The binder, a nanobody, covers a patch of strands and loops on a PAAR motif family protein from Pseudomonas. Every structure and outcome here is computed, not measured, and may be mistaken.

Target: MTRNDQPAKPEAIYRLATQGSRTRKGGVIRQASAPLTIMLDDGQIVRVAQTGDDAEYPDGSRAHIISGAGTQGQLQEQAVALVGSALSNGDEIIDTPQNTALISKRQGVPMADDFLTSVG

Starting binder: QVQLQESGGGLVQAGGSLRLSCAASGNISSDDPMGWYRQAPGKEREFVAGILRGATLYADSVKGRFTISRDNAKNTVYLQMNSLKPEDTAVYYCAARWFLNYADYWGQGTQVTVSS

Here is the predicted structure of the unmutated complex.
Amino acid sequence: MTRNDQPAKPEAIYRLATQGSRTRKGGVIRQASAPLTIMLDDGQIVRVAQTGDDAEYPDGSRAHIISGAGTQGQLQEQAVALVGSALSNGDEIIDTPQNTALISKRQGVPMADDFLTSVG
Amino acid sequence: QVQLQESGGGLVQAGGSLRLSCAASGNISSDDPMGWYRQAPGKEREFVAGILRGATLYADSVKGRFTISRDNAKNTVYLQMNSLKPEDTAVYYCAARWFLNYADYWGQGTQVTVSS
């Protein structure tokens, strides 16, 4: 209860970003580096993306992920990335190639203060 | 309110196997994430493996050696640990409603010691 505002927040979901996740401005996460993998029901294995990973654009430029799950969702000092994570060029991750691994926001329970908060 | 009871820890030779169990009781369902963490002496608690809806997640350090599974009828989650190494020595904790380094409920822990 760090704010003086008490409205119940609706349930929301935040899918984990992985190799293959896409951004609003046409970037793709080509190389994901979190030390965490997801095994899906069909046996596919995908690697989780984290802050510091790059999106690559068709023009050859790159930008890096600058927000994610915050300190409650980090490994080795890097936060896992989510749909909704910001990039250093002002872009945003808007899709991920898997629909199973996600975080749910529970009604009435706040996320950590640094959840989806950009560095700087 | 959820209570978690781990079992199955012990002393094992390198290359050996152990199976940890965590029986959950209280207000918990098959949709609630369950998982395993570990803490070695002098280190922070780290995520090992978890069940998150229809997916299982593994830290790189255990991928291919450890398998998490769940028996909803017994309200129990398991960690099958194969090809154990001395660096797997730690207290292993069961967790419920977890995400990575966060969980609402923790078990008391069970010691796993892997000798060379």

Numbering runs sequentially along each chain, and substitutions always refer to the binder. At the start, CDR2 lies along the target strand from L36 to L40, while CDR3 reaches the target's T71–G73 loop and I103.

## Mutant 1

Q: L57 in CDR2 rests against target L36 and I38. What does L57M do to the strength of the complex?

A: Nothing notable is predicted. Methionine keeps both contacts and reaches target A101, so another flexible hydrophobic side chain seems to serve equally well. The starting design remains the running best.

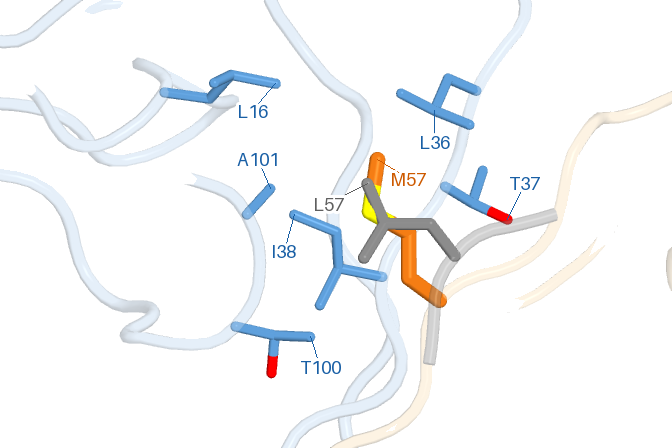
L57M near target L36, I38 and A101, with the old side chain gray, the new one orange and target residues blue. These views use one predicted model apiece and draw its polar contacts as dashes; the text counts only contacts that most of the models share.

## Mutant 2

Q: T56 forms a backbone hydrogen bond with target M39, and D104 a salt bridge with target R106. Does T56V+D104Q make the binder stick better?

A: No, predicted binding stays roughly where it was. Valine keeps the backbone bond, while glutamine finds no lasting partner, suggesting that the salt bridge is dispensable here.

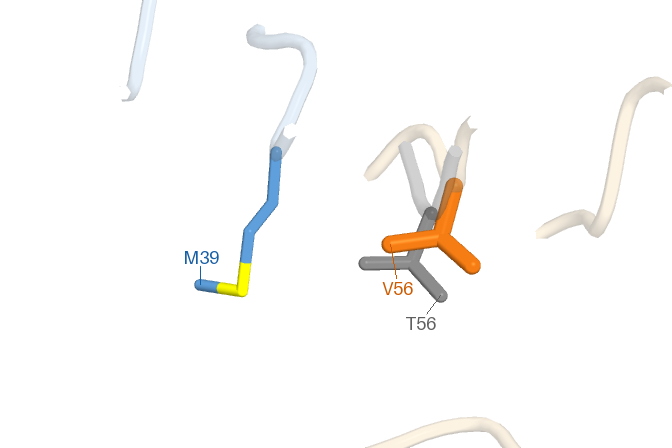
T56V beside target M39.

## Mutant 3

Q: In CDR3, L100 sits against target G73 and V80, and Y102 grazes target R106. Which direction does binding move with L100A+Y102G?

A: Sharply downward in the prediction, with no reliable placement of the binder. Shortening leucine may remove important hydrophobic contact, though glycine could also loosen the loop.

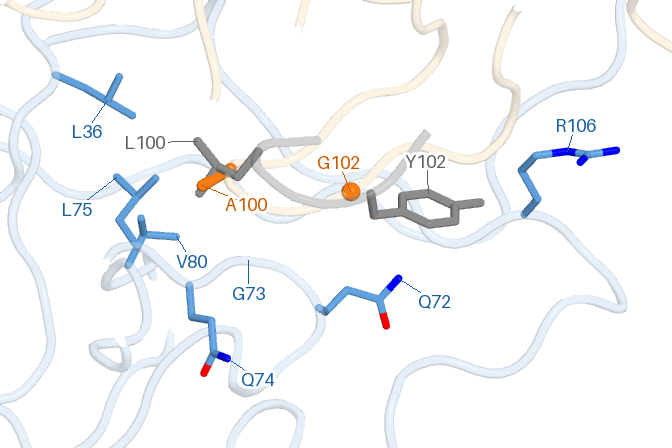
L100A+Y102G near target G73, V80 and R106.

## Mutant 4

Q: Y58 bonds backbone to backbone with target T37, and F99 contacts target L16, G73 and I103. Would swapping the running best for Y58F+F99L improve our hit?

A: No, it is predicted to be a lateral change. The backbone bond survives without the tyrosine hydroxyl, and L99 meets target Q72 and I103. Neither the hydroxyl nor the ring at 99 appears essential.

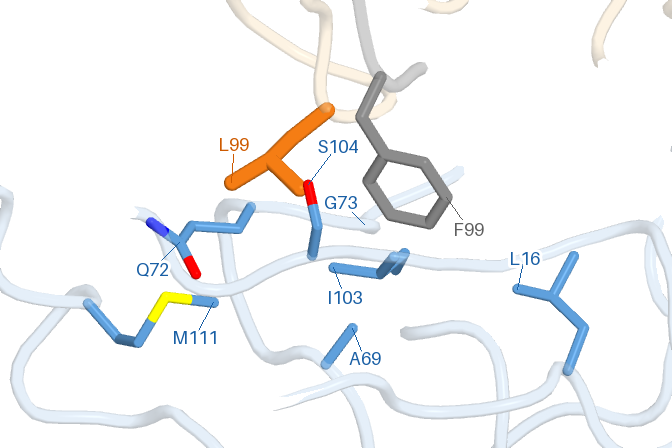
F99L among target L16, Q72, G73 and I103.

## Mutant 5

Q: In CDR2, L52 touches target A101, and G54 only brushes target D41 and T100. Does L52W+G54V reduce binding?

A: Yes, predicted binding falls steeply, and the model cannot settle on an arrangement. Tryptophan may crowd the interface, or branched valine may strain the turn; the pair leaves this unresolved.

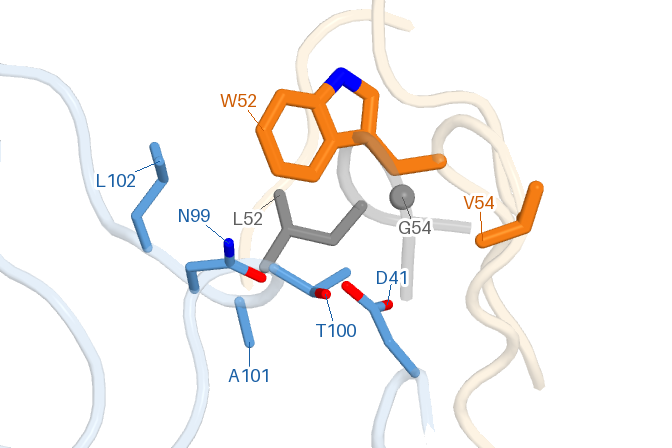
L52W+G54V near target D41, T100 and A101.

## Mutant 6

Q: L57 covers target L36 and I38, and Y58 pairs with the backbone of target T37. Does L57D+Y58R gain or lose affinity?

A: It loses much of its predicted affinity, leaving no trustworthy docking. Burying aspartate against hydrophobic side chains is a plausible cause, although arginine may contribute.

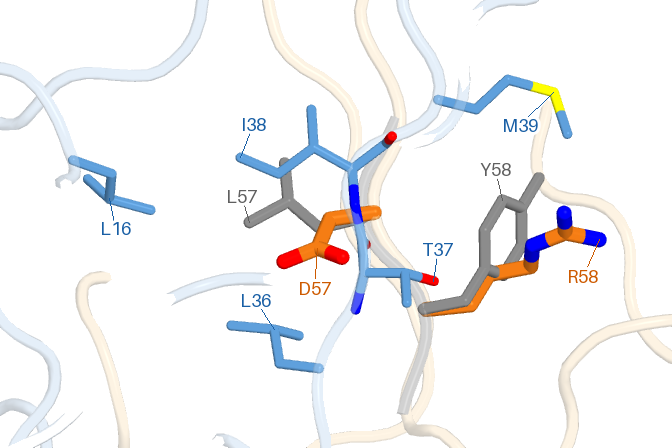
L57D+Y58R laid onto the earlier design's pose, beside target L36, T37 and I38.

## Mutant 7

Q: L100 nestles against target G73 and V80. What does L100S do to the strength of the complex?

A: It greatly weakens the modelled complex, whose geometry becomes uncertain. This single substitution isolates the leucine's importance: small, polar serine probably cannot cover the same nonpolar spot.

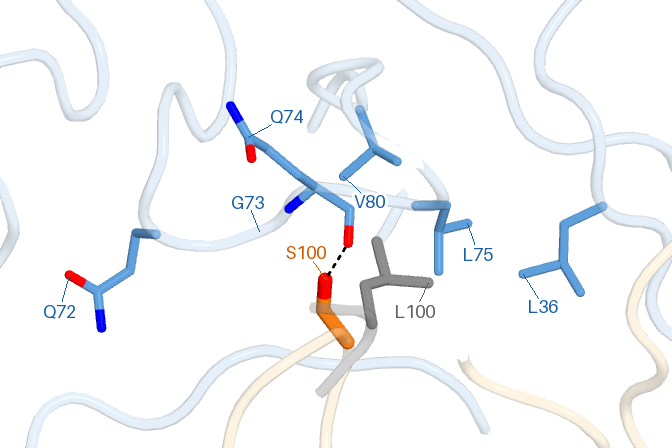
L100S near target G73, L75 and V80.

## Mutant 8

Q: A55 leans on target T100, and T56 bonds to the backbone of target M39. Does A55W+T56Y help the binder hold on?

A: No, predicted binding is much worse, and no convincing complex emerges. Two large rings may be too much where CDR2 runs close to the target strand, but either alone could be responsible.

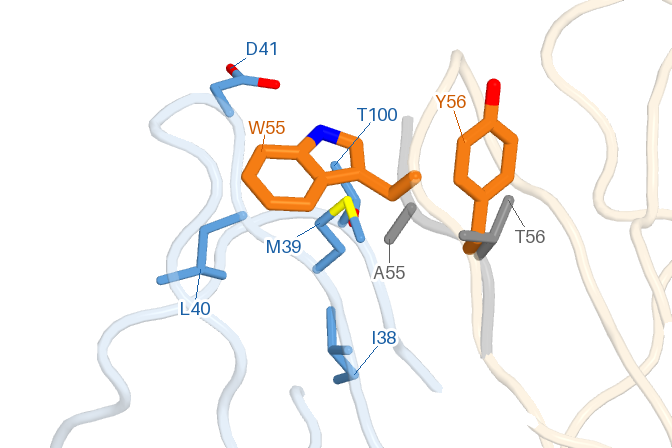
A55W+T56Y near target M39, L40 and T100.

## Mutant 9

Q: G54 makes only glancing contact with target D41 and T100. Which way does binding move with G54L?

A: The prediction stays flat. Leucine lies against both residues and adds a backbone hydrogen bond with target D41. There appears to be room here, yet the extra contacts bring no clear gain, and the substitution is not kept.

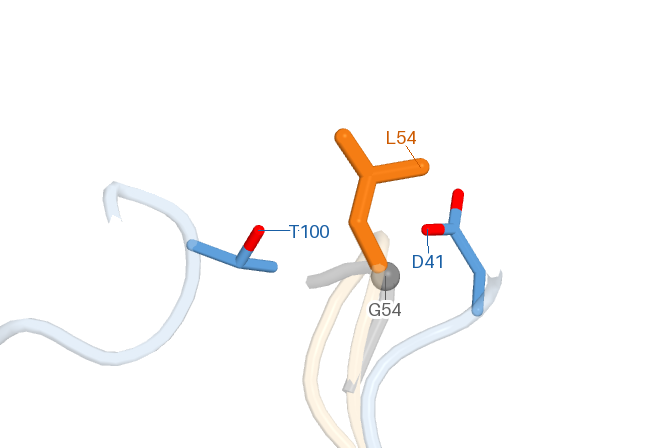
G54L beside target D41 and T100.

## Mutant 10

Q: G54 skims target D41 and T100, while L100 meets target G73 and V80. Would G54T+L100Y improve on the running best?

A: No, it is a large predicted setback, with the binder's position left in doubt. Tyrosine may fit the leucine's site poorly. Threonine is also suspect, since it branches near the backbone like the valine in mutant 5.

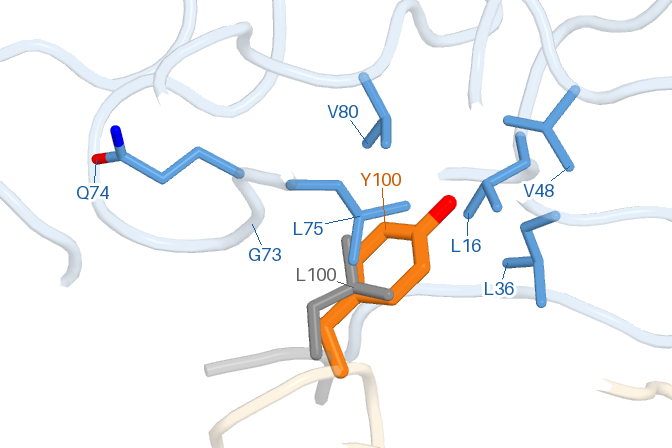
L100Y near target L36, G73, L75 and V80.

## Mutant 11

Q: The ring of F99 touches target L16, G73 and I103. Does F99S reduce binding?

A: No, it increases predicted binding and becomes the running best. The binder shifts, placing S99 against target L102 and I103. Binder L100 gains a backbone hydrogen bond with target L102, and A55 reaches target L40, though N101 loses its bond to target T71. The smaller side chain may let the binder seat differently.

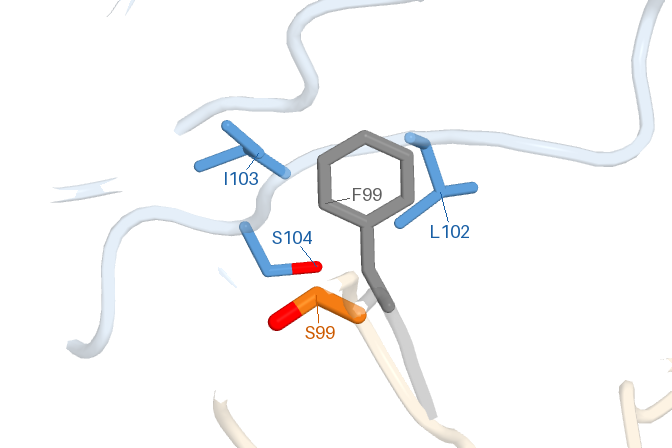
F99S near target L102, I103 and S104, with the old binder laid onto the new pose.

## Mutant 12

Q: S99 now contacts target L102 and I103, and Y102 lies against target R106. Does S99F+Y102G gain or lose affinity?

A: Neither; predicted affinity is about unchanged, so S99 and Y102 stay. The restored ring spreads over target I13, L102, I103, S104 and R106, while G102 has no stable partner. The two effects may offset each other. Tolerance of Y102G here also points toward L100A as the trouble in mutant 3.

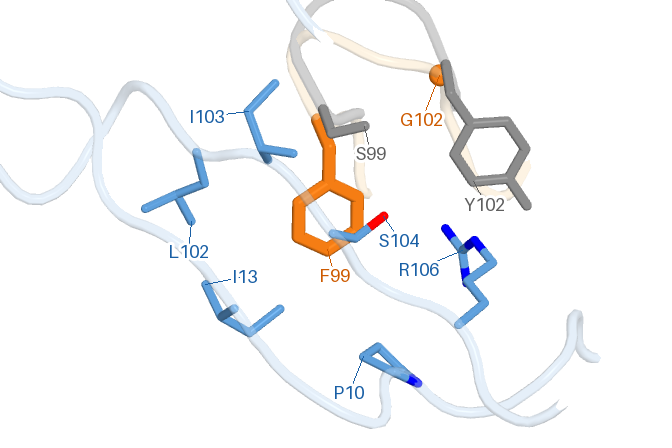
S99F+Y102G near target I13, I103, S104 and R106.

## Mutant 13

Q: G54 hardly reaches target D41, and N101 hydrogen-bonds to the backbone of target Q72. What does G54Y+N101S do to the complex?

A: It strengthens it in the prediction, and both substitutions join the running best. Y54 rests on target D41 and bonds to its backbone. S101 bonds to the backbone of target T71 and Q72, although binder L100 loses its bond with target L102. Closer fit at either loop could explain the gain.

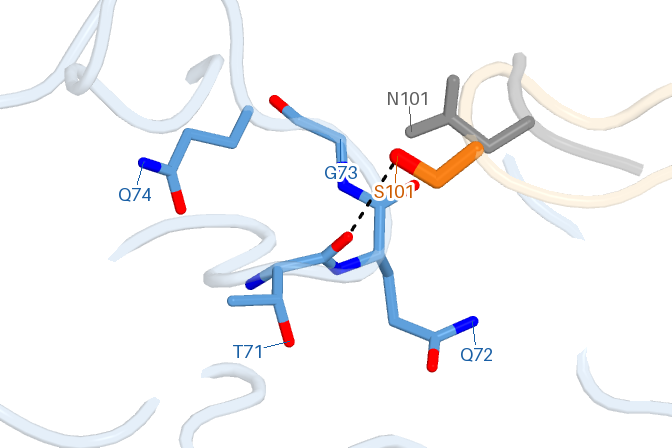
N101S beside target T71, Q72, G73 and Q74.

## Mutant 14

Q: T56 holds the backbone of target M39, while S99 now only grazes target Q72 and L102 through S104. Does T56K+S99Q make the binder stick better?

A: Yes, predicted binding improves, and both are carried forward. K56 keeps the same backbone bond. Q99 lies along target I103 and S104 and hydrogen-bonds to the latter's backbone. Glutamine's polar reach is a plausible explanation, though lysine's share is not separated.

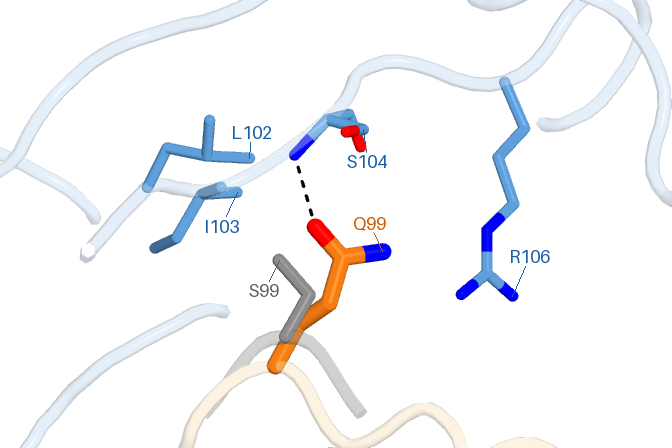
S99Q near target I103 and S104.

## Mutant 15

Q: A55 fits against target L40 and T100, and D104 pairs with target R106. Which direction does binding move with A55V+D104R?

A: Far downward, by prediction. V55 loses target L40, neighbouring Y54 loses its backbone bond with target D41, and the salt bridge disappears. Valine may push CDR2 out of place, and R104 may be repelled by target R106.

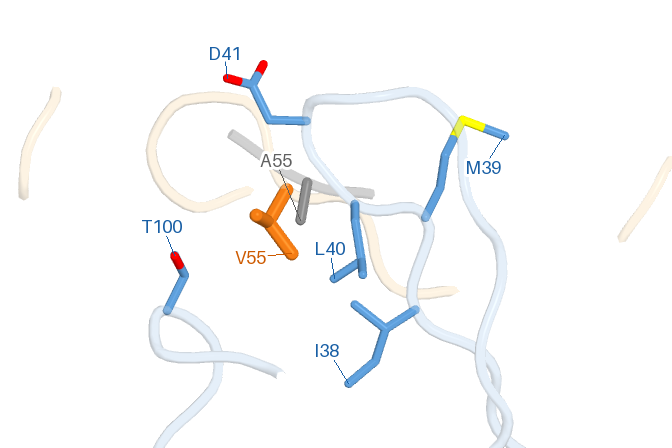
A55V near target L40, D41 and T100.

## Mutant 16

Q: Q99 contacts target I103 and bonds to the backbone of target S104. Would swapping in Q99W improve our hit?

A: No, the model predicts a major setback. Tryptophan retains only target I103, and S101 loses a hydrogen bond to target Q72. Since phenylalanine was accommodated earlier, the larger double ring may be too bulky, besides sacrificing glutamine's bond.

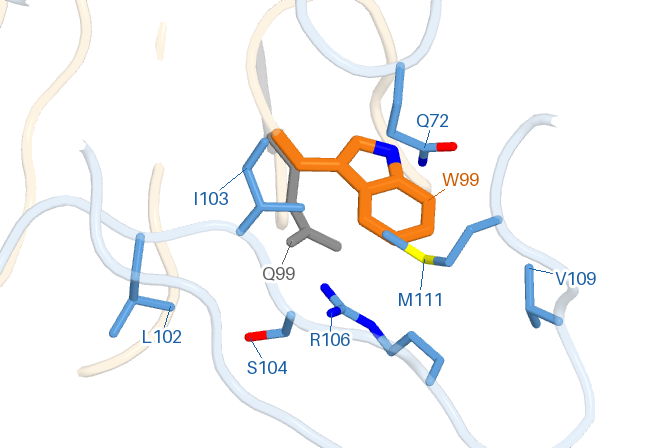
Q99W near target Q72, I103 and S104.

## Mutant 17

Q: L100 still sits on target G73 and V80. Does L100M reduce binding?

A: Yes, it reduces predicted binding. Methionine touches target L36, G73, L75 and I103 but leaves V80. Hydrophobicity alone seems insufficient; leucine's branched shape probably fits better.

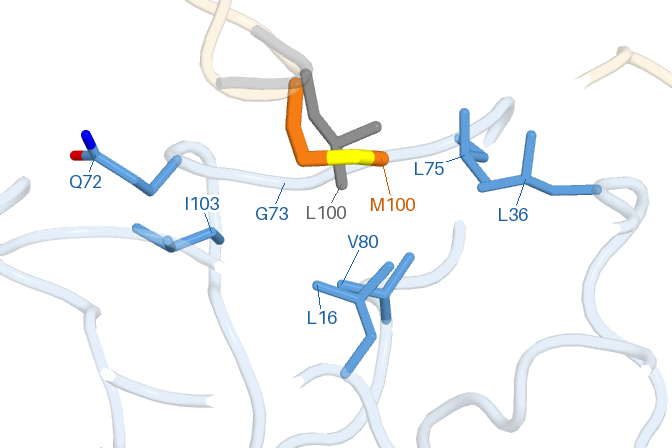
L100M among target L36, G73, L75, V80 and I103.

## Mutant 18

Q: S101 hydrogen-bonds to the backbone of target T71, Q72 and Q74. Does S101N gain or lose affinity?

A: Neither, in the prediction, so serine stays. Asparagine bonds to the backbone of target Q72, G73 and Q74. Either small polar residue seems to suit this loop, hinting that Y54 mattered in mutant 13, although the surrounding design has since changed.

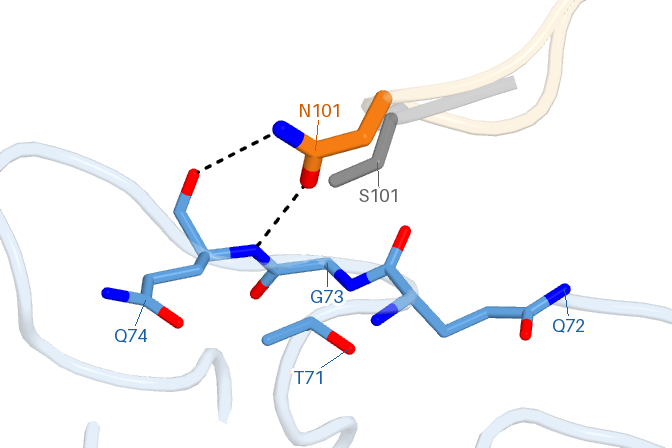
S101N beside target T71, Q72, G73 and Q74.

## Mutant 19

Q: A55 touches target L40 and T100, and Y102 now rests on target Q72. What does A55G+Y102A do to the strength of the complex?

A: It weakens the predicted complex. G55 trades its nonpolar contacts for a backbone hydrogen bond to target D41, and A102 makes no persistent contact. Losing either the methyl group or the ring could account for the drop.

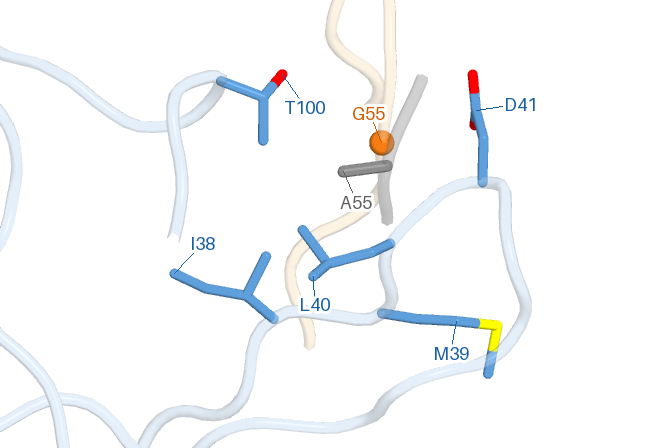
A55G+Y102A, shown at position 55 near target L40, D41 and T100.

## What this target wants

The overall best is mutant 14, which differs from the start by G54Y+T56K+F99Q+N101S. Its predicted binding is far better, and its interface is modelled with confidence.

Final binder: QVQLQESGGGLVQAGGSLRLSCAASGNISSDDPMGWYRQAPGKEREFVAGILRYAKLYADSVKGRFTISRDNAKNTVYLQMNSLKPEDTAVYYCAARWQLSYADYWGQGTQVTVSS

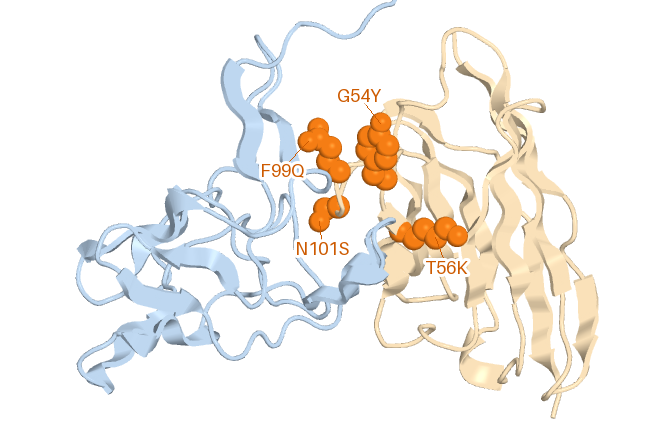
The final complex, with the target pale blue, the binder pale orange and side chains that differ from the start as orange spheres.

The predictions favor a CDR2 that pairs its backbone with target T37, M39 and D41 through binder positions 58, 56 and 54. These bonds tolerate several side chains. Position 57 suits leucine or methionine over target L36 and I38, and position 55 appears to prefer alanine, although its replacements all come in pairs. Framework F47 and D60 extend the interface to target L36, P35 and R47, but are untested.

In CDR3, the predictions favor leucine at 100 against target G73 and V80, glutamine at 99 to reach the backbone of target S104, and serine or asparagine at 101 for the loop around target Q72.

They argue against replacing L100 or putting tryptophan at 99. On the weaker evidence of paired substitutions, they also discourage tryptophan at 52, valine or threonine at 54, large rings at 55 and 56, charged residues at 57 and 58, and arginine at 104 facing target R106.